# Shaping a minibinder for Vacuolar protein-sorting-associated protein 25

The target is Vacuolar protein-sorting-associated protein 25 from *Lygus hesperus*.

Target sequence: MEEHTIFTQFPPFYTLQQHPATREKQLSLWKSVVLSYCSERHVTKILLETAPEMDLFYNSQIQRGLARQDISAVLEYIQSQGYGLYSTEDKSVFVITPLQITQIADDIYTWASNFGLLNNVSTLAEICMGEETCRETFHALPEMIIESALRCLESSHRVALFPGTTLHELGVKFLA

Starting binder: MLSEKELRKLIKETVKEYFKGNEEYSEFGDELVNSIFDKISFVIDDPEDYSKEEYKKFAKKFIKLLLKKLKKKR

Computed backbone of the complex, before any changes:
């Protein structure tokens, strides 16, 4: 049993605190539980409609679970920590990643440097699913996670991005 | 709802009971108590979902699970 999963056996864990300091501590613990669960089960998406029924958020043995508004608070915290983001404006789908988005960004840039791709143009599709990335940590991650990582690199001036017809075709020039 | 003092007392008593007869734990007692406190201190100021006695029972059971996991690290 992972260290963090034992908290799901502690009934008060399912009552989110209102006091800011204790609330943040509790949300950090929930983040660890959620990331561990998703990594172990290869879950990349959490659907808010069905989330309250997931055994991640509802423990039937003690009949305790998080309500939707509390699940949203946990997911917002996870997003603020760089481990996920909503894929839709209505916040109906949350995309989650086991690696922090800034770490994914660094991994992409390091790969590009190691493979002699600086000053060359790639596409998001090639970065995500290309044969040259099949051994990389970011291979086959959701495209919107890759886009978010690339936006981090853009903000730090390590890439230039060129919109394509679709996200799949987003142009990426790695800068030296 | 448990106060910080009550929770620390509960942790100390549970650790002492768990390691009864093992003097090595006394060297790490305060540090261990603080580490456990940090993990579960969010129950301080908890809403009135449970009685104080129910919180103590849950906390005691949880502390024993943590200690069992730490003991297995050997």

All structures and changes in binding described here come from computation, not from measurement.

## Helix 3 and the connecting loop

The first variant makes two swaps in the binder: Asp38 to Ser in helix 2 and Phe62 to Ala in helix 3. Asp38 only grazes target Lys25, while Phe62 rests against target Ile6, Phe7 and Phe10. The pair is predicted to weaken binding, so the starting binder remains the parent sequence, the design on which the next variant is built. The model finds no reliable placement for the variant. Removing a large ring from a hydrophobic patch is the likely cause, although the swaps are not tested separately.

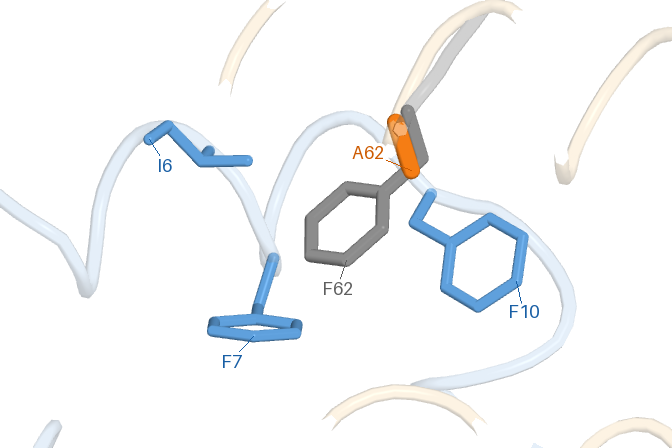
Phe62 to Ala, with the old side chain in gray, the new one in orange, and target Ile6, Phe7 and Phe10 in blue. Dashes in these pictures mark polar contacts in a single prediction; a bond that most other predictions lack is treated as absent in the text.

Next comes Asp46 to Gly, in the binder's loop between helices 2 and 3. The aspartate lies against target Gln17 and hydrogen bonds with it. Predicted affinity increases, and this variant becomes the parent sequence. Gly46 hardly reaches Gln17, and some packing on target Glu3, Pro11 and Pro12 also disappears, so the contacts do not explain the gain. Glycine's flexibility may suit this version of the loop.

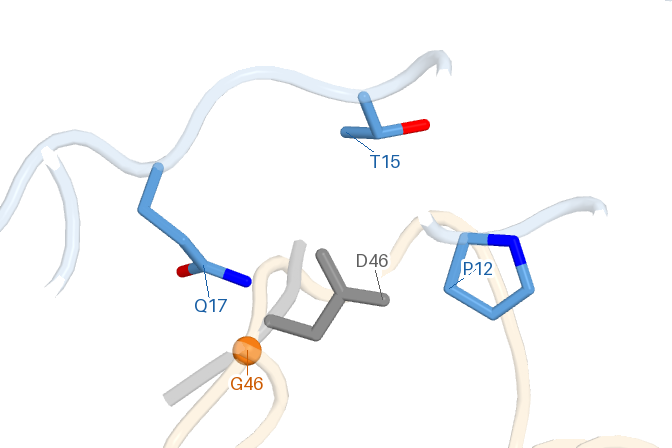
Asp46 to Gly, beside target Pro12, Thr15 and Gln17.

The swap Lys61 to Met alters a helix 3 residue that has no lasting contact with the target. This variant is predicted to bind worse and is set aside. Methionine makes no lasting contact either, leaving no direct explanation at the interface.

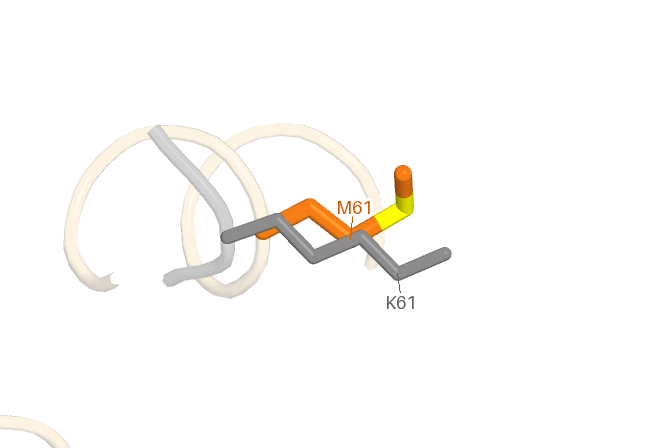
Lys61 to Met, with no target residue near enough to be drawn.

Three swaps follow together: Val43 to Gln in helix 2, Gly46 to Gln and Phe62 to Met. Val43 meets target Phe10, Gly46 brushes target Gln17, and Phe62 covers target Ile6, Phe7 and Phe10. By the model, the result is much less likely to bind, and the parent sequence stands. No dependable complex emerges. A polar group beside Phe10 and the loss of an aromatic ring could both contribute.

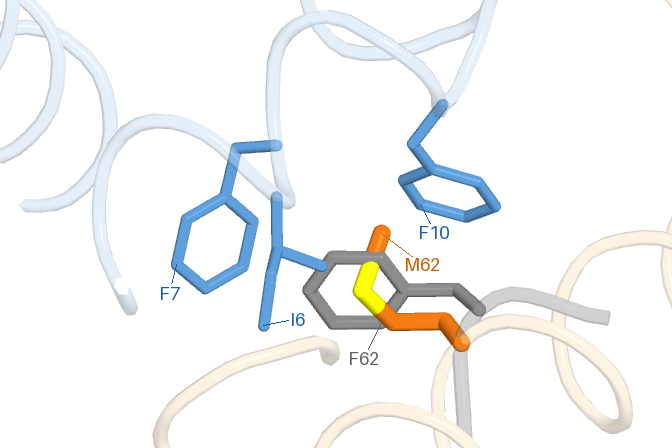
Phe62 to Met, facing target Ile6, Phe7 and Phe10.

## The contact faces of helices 2 and 3

In helix 2, the next variant combines Lys39 to Ile, Phe42 to Trp and Val43 to Ala. Lys39 forms a salt bridge with target Glu3 and leans on target Phe7. Phe42 sits among target Phe10, Phe13, Gln26 and Leu29, and Val43 also touches Phe10. The combination is predicted to strengthen binding, and all three swaps are carried forward.

Trp42 keeps those packing partners and spreads onto target Pro12, Gln17, Thr22 and Lys25. Ile39 lies against target Met1 and Phe7, while Ala43 makes only light contact. The larger indole ring plausibly fills this surface better, with alanine leaving it room, but the credit belongs to the set.

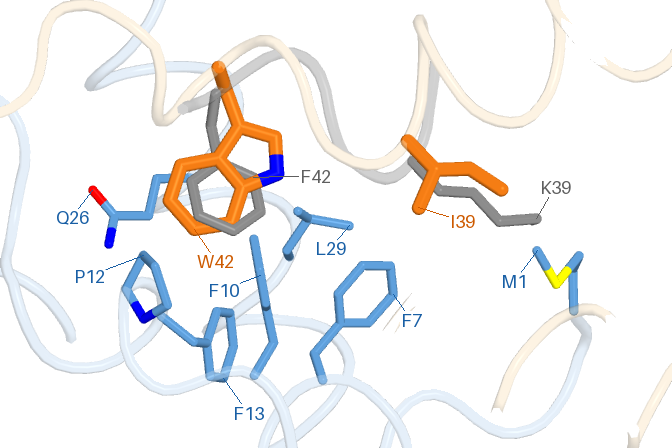
Phe42 to Trp and Lys39 to Ile, with target Met1, Phe7, Phe10, Pro12, Phe13, Gln26 and Leu29.

On helix 3, Leu65 to Phe replaces a side chain that contacts target Ile6 and Gln9. Predicted affinity decreases sharply, so leucine stays. The model cannot settle on a bound arrangement, which suggests that a broad, rigid ring fits poorly here even though it is hydrophobic.

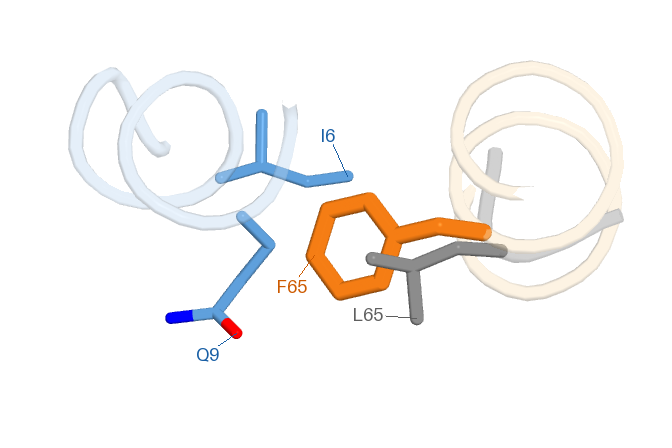
Leu65 to Phe, overlaid on the parent's pose near target Ile6 and Gln9.

Asp45 to Asn removes a charge at the end of helix 2, where the aspartate just reaches target Gln17. The swap is predicted to weaken binding and is not adopted. Asn45 only skims target Gln17 and Thr22. Elsewhere, binder Tyr50 gains a hydrogen bond to target Arg64, but other binder residues lose contacts with target Thr15, Gln17 and Lys25. In this setting the amide seems to offer too little in return.

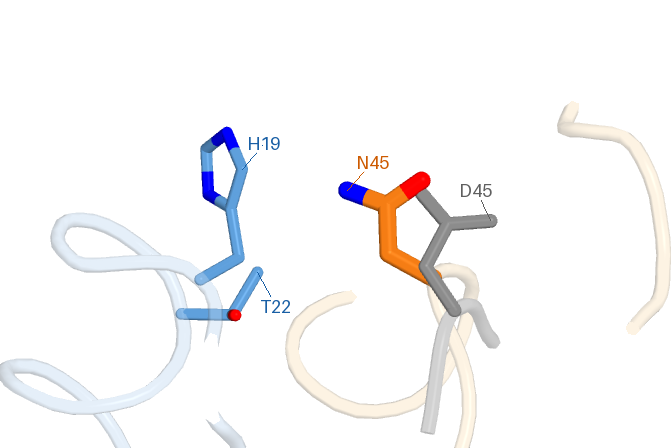
Asp45 to Asn, near target His19 and Thr22.

## The loop and the charged edges

Another variant joins Ser35 to Leu in helix 2 with Gly46 to Asp and Glu48 to Ile in the loop. Ser35 and Glu48 have no persistent target contacts, and Gly46 now makes a backbone hydrogen bond with target Gln17. This design is predicted to bind better and becomes the parent sequence.

The binder shifts on the target. The restored Asp46 touches target Pro12, hydrogen bonds to target Thr15 and forms a salt bridge with target Arg64, while binder Asp38 pairs with target Lys25. Ile48 grazes Arg64, and Leu35 has no steady partner. The new charge pairs may explain the gain, though no swap is isolated. Removing Asp46 was favorable earlier, so its value appears to depend on its neighbors and the pose.

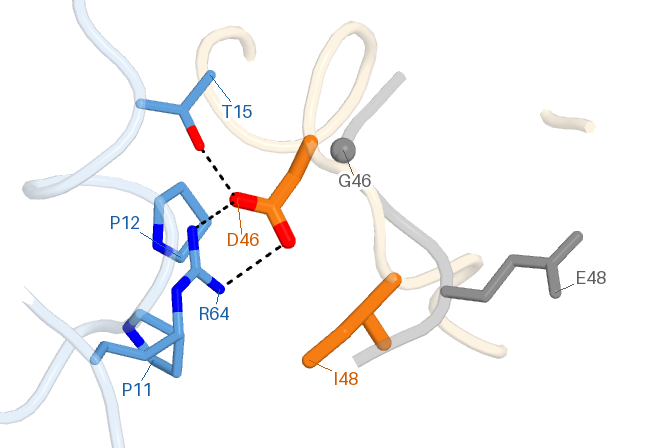
Gly46 to Asp and Glu48 to Ile, with the old binder overlaid on the new pose beside target Pro11, Pro12, Thr15 and Arg64.

Near the end of helix 3, Lys69 to Gln neutralizes a residue that lies along target Glu3 and forms a salt bridge with it. The model rates this variant far less likely to bind, and lysine is retained. Gln69 still touches Glu3 but cannot pair with its charge. The binder also moves, separating its Asp38 from target Lys25, so the lysine probably helps hold the whole orientation.

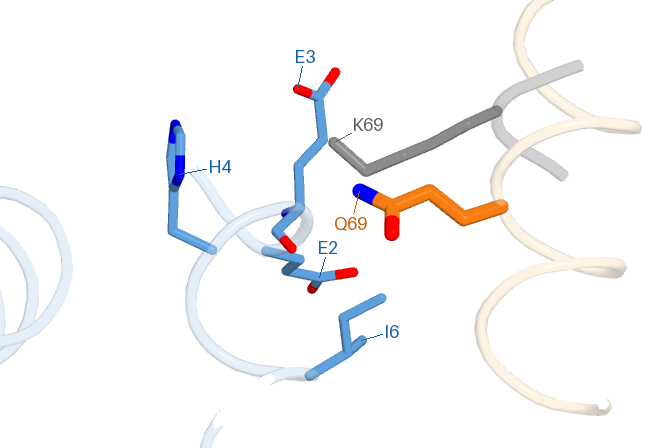
Lys69 to Gln, with the old binder overlaid on the new pose near target Glu2, Glu3, His4 and Ile6.

## Along helix 2

Ile39 to Leu and Asp45 to Glu each preserve chemistry while changing shape. Ile39 spans target Phe7 and Phe10, and Asp45 lightly meets target Thr15 and Gln17. Predicted affinity decreases, and neither swap is kept. Leu39 holds only Phe7, binder Ile40 also loses Phe10, and Glu45 makes only glancing contacts. Poorer coverage of Phe10 is a reasonable explanation.

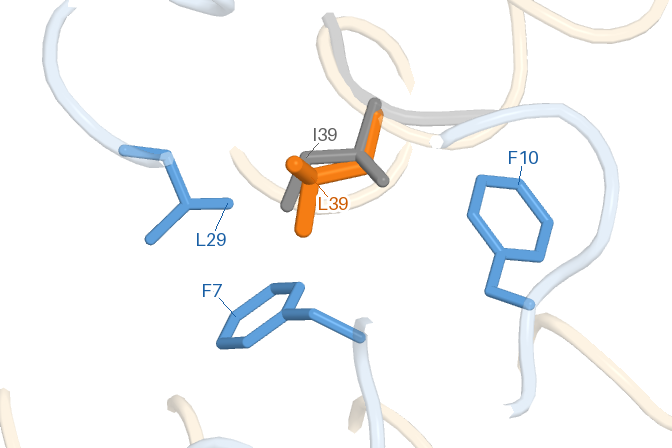
Ile39 to Leu, beside target Phe7, Phe10 and Leu29.

The next set is Ile39 to Phe, Ile40 to Leu and Leu65 to Ala. Both isoleucines touch target Phe10, Ile39 also meets target Phe7, and Leu65 now rests on target Glu3 and Phe7. Together the swaps are predicted to weaken binding greatly, so they are dropped. With no trustworthy pose the cause is uncertain, but crowding at position 39 and a gap at 65 are both plausible.

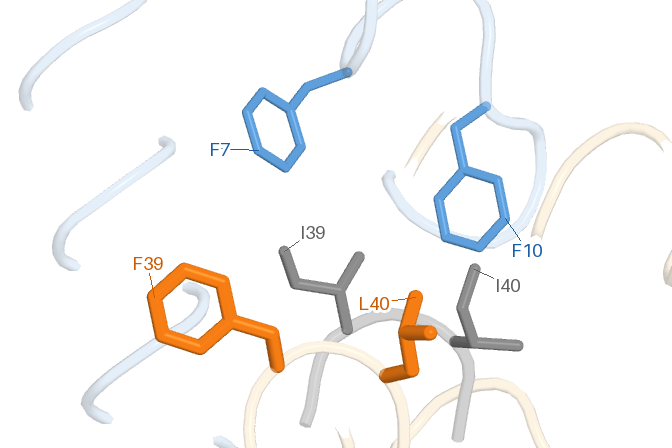
Ile39 to Phe and Ile40 to Leu, overlaid on the parent's pose with target Phe7 and Phe10.

Ile40 to Val is then paired with Asp45 to Asn. In the parent sequence, Ile40 contacts target Phe10 and Asp45 sits at the fringe of target Thr15 and Gln17. This variant is more likely to bind, by the model, and both swaps are kept. Asn45 hydrogen bonds to Gln17, Val40 draws back from Phe10, and binder Phe58 loses target Pro11. The same amide made no such bond earlier, so the intervening shift in pose may have brought its partner within reach. Valine may also contribute.

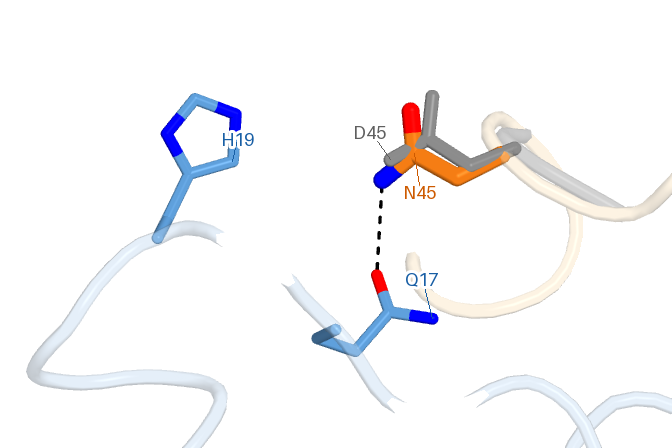
Asp45 to Asn, near target Gln17 and His19.

Two aromatic residues change next, through Trp42 to Gln and, in the loop, Tyr50 to His. Trp42 nestles among target Phe10, Pro12, Phe13, Gln17 and Gln26, and Tyr50 also covers Pro12. The variant is predicted to bind far worse, leaving the parent sequence in place. It has no convincing docked position. Losing the broad indole surface is probably costly, although the histidine's share is unknown.

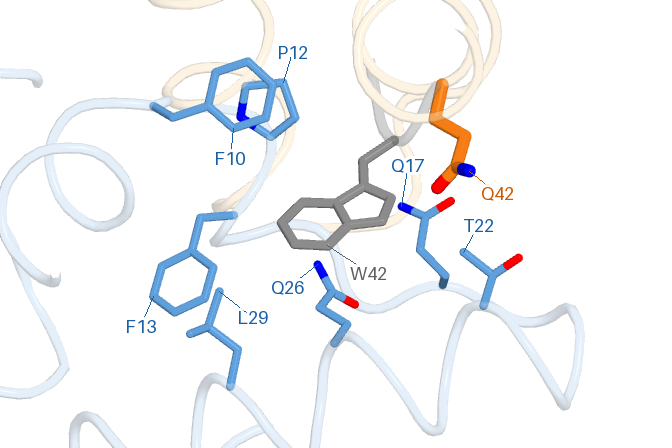
Trp42 to Gln, overlaid on the parent's pose among target residues including Phe10, Pro12, Phe13, Gln17 and Gln26.

Ala43 to Arg comes with the loop swap Pro47 to Gly. Ala43 sits against target Pro12, and Pro47 skims target Thr15 and Arg64. A large decrease in predicted affinity follows, and both swaps are discarded. The model cannot place this binder with confidence. Arginine may be too large and polar for the alanine's niche, and glycine may loosen the loop.

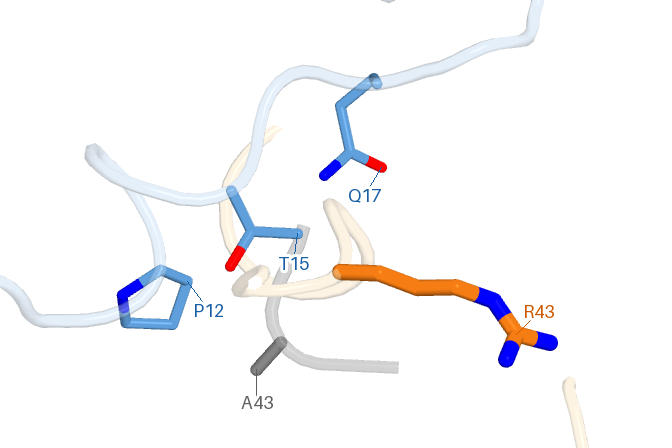
Ala43 to Arg, overlaid on the parent's pose beside target Pro12, Thr15 and Gln17.

## Around the aromatic rings of helix 3

A further variant carries Asp38 to Gln, Val40 to Met and Phe62 to Tyr. Asp38 makes the salt bridge to target Lys25, Val40 grazes target Phe10, and Phe62 lies over target Ile6, Phe7 and Phe10. The trio is predicted to weaken binding substantially and is not carried forward.

Gln38 trades the salt bridge for a hydrogen bond, and Met40 settles against Phe10. Tyr62 hydrogen bonds to the backbone of Ile6 but leaves Phe10. The new bonds apparently do not repay the lost charge pair and rearranged packing.

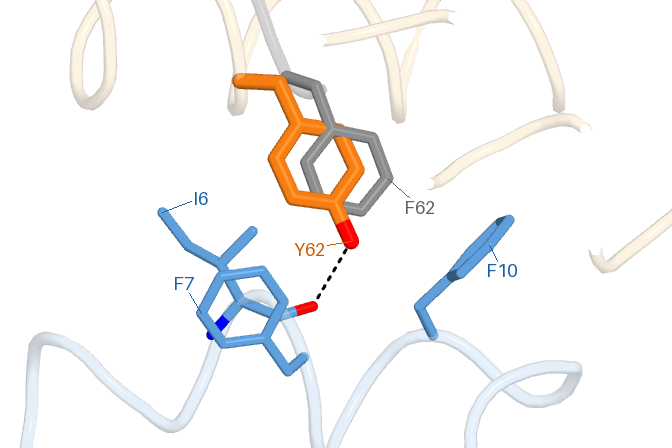
Phe62 to Tyr, facing target Ile6, Phe7 and Phe10.

Ala43 to Ile is tried alongside Lys61 to Pro. The alanine contacts target Pro12, while the lysine now brushes target Ile6. By the model, binding becomes much less likely, and the parent sequence is unchanged. No clear bound structure results. Proline lacks the backbone NH needed within a helix and may disrupt helix 3, while isoleucine could crowd position 43.

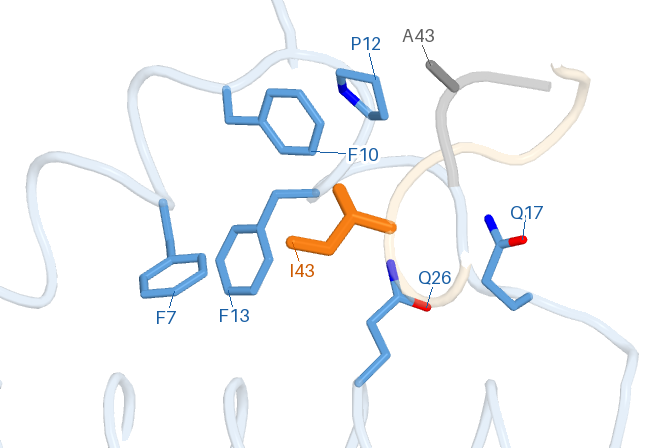
Ala43 to Ile, overlaid on the parent's pose among target residues including Phe10, Pro12, Phe13 and Gln17.

Phe58 to Tyr adds a hydroxyl to a helix 3 ring that rests on target Phe10. Predicted affinity decreases steeply, so phenylalanine remains. Tyr58 lies instead against target Pro11 and Ile62. Binder Val40 and Tyr50 gain contacts, but Asp38 loses its salt bridge and Ile39 loses target Phe10. The hydroxyl is probably hard to bury in the original hydrophobic site.

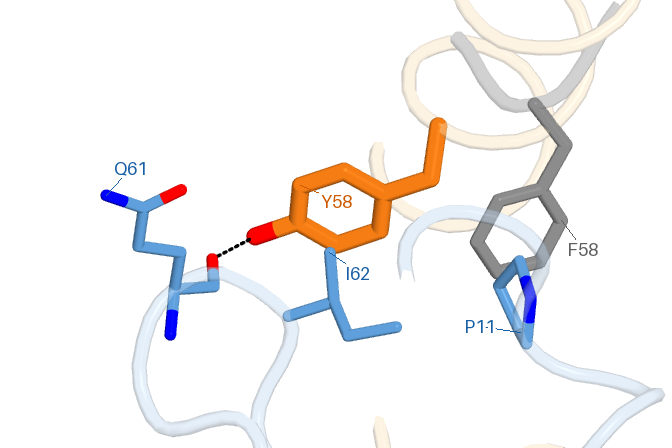
Phe58 to Tyr, with the old binder overlaid on the new pose near target Pro11, Gln61 and Ile62.

Pro47 to Ser and Lys61 to Arg change two peripheral residues, the first just reaching target Thr15 and Arg64, the second target Ile6. The variant is predicted to bind much worse and is set aside. Ser47 grazes target Gln17 and Arg61 grazes target Gln9. The binder moves, gaining some contacts but losing those between its Asp38 and target Lys25 and between its Ile39 and target Phe10. Proline's rigidity may support the parent's pose, though arginine could also play a part.

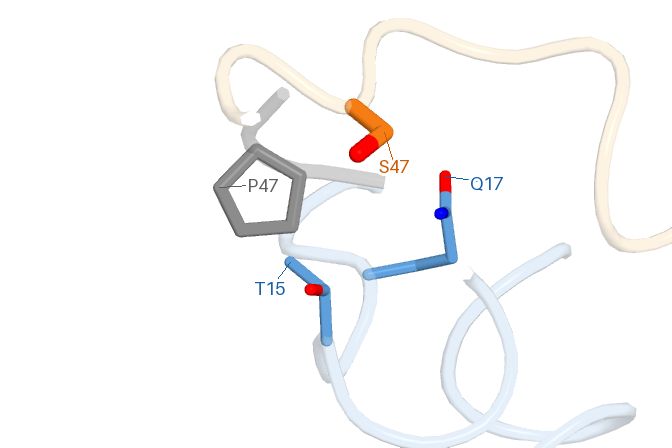
Pro47 to Ser, with the old binder overlaid on the new pose beside target Thr15 and Gln17.

## The interface as a whole

The best design is the last parent sequence, which is predicted to bind far better than the start. It carries Ser35 to Leu, Lys39 to Ile, Ile40 to Val, Phe42 to Trp, Val43 to Ala, Asp45 to Asn and Glu48 to Ile, with Asp46 restored.

Final binder: MLSEKELRKLIKETVKEYFKGNEEYSEFGDELVNLIFDIVSWAINDPIDYSKEEYKKFAKKFIKLLLKKLKKKR

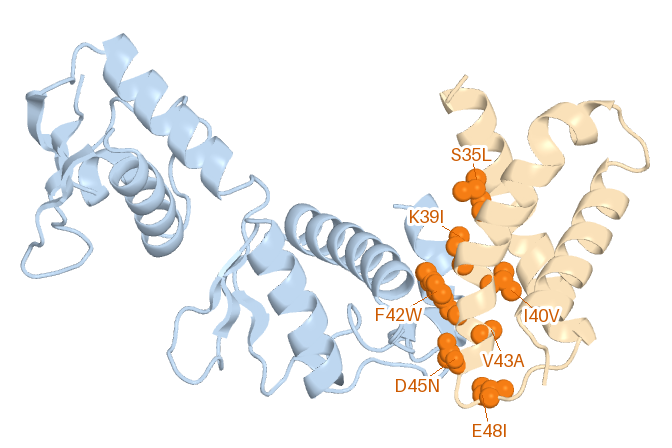
The final complex, with the target in pale blue, the binder in pale orange and side chains that differ from the start as orange spheres.

The predictions favor a closely fitted hydrophobic center over target Ile6, Phe7, Phe10, Pro12 and Phe13. On the binder, this means a broad aromatic at 42, phenylalanines at 58 and 62, branched aliphatic residues such as Ile39 and Leu65, and a small side chain at 43, with Tyr50 helping to cover target Pro12.

Around that center, they favor matched polar partners: binder Asp38 with target Lys25, binder Asp46 with target Thr15 and Arg64, binder Lys69 with target Glu3, and binder Asn45 with target Gln17 when the pose allows.

Single swaps argue against Phe at binder position 65, Tyr at 58, Met at 61 and Gln at 69. Combined swaps suggest, less directly, avoiding loss of the rings at 42 and 62, bulky residues at 43, replacement of Pro47, and proline within helix 3.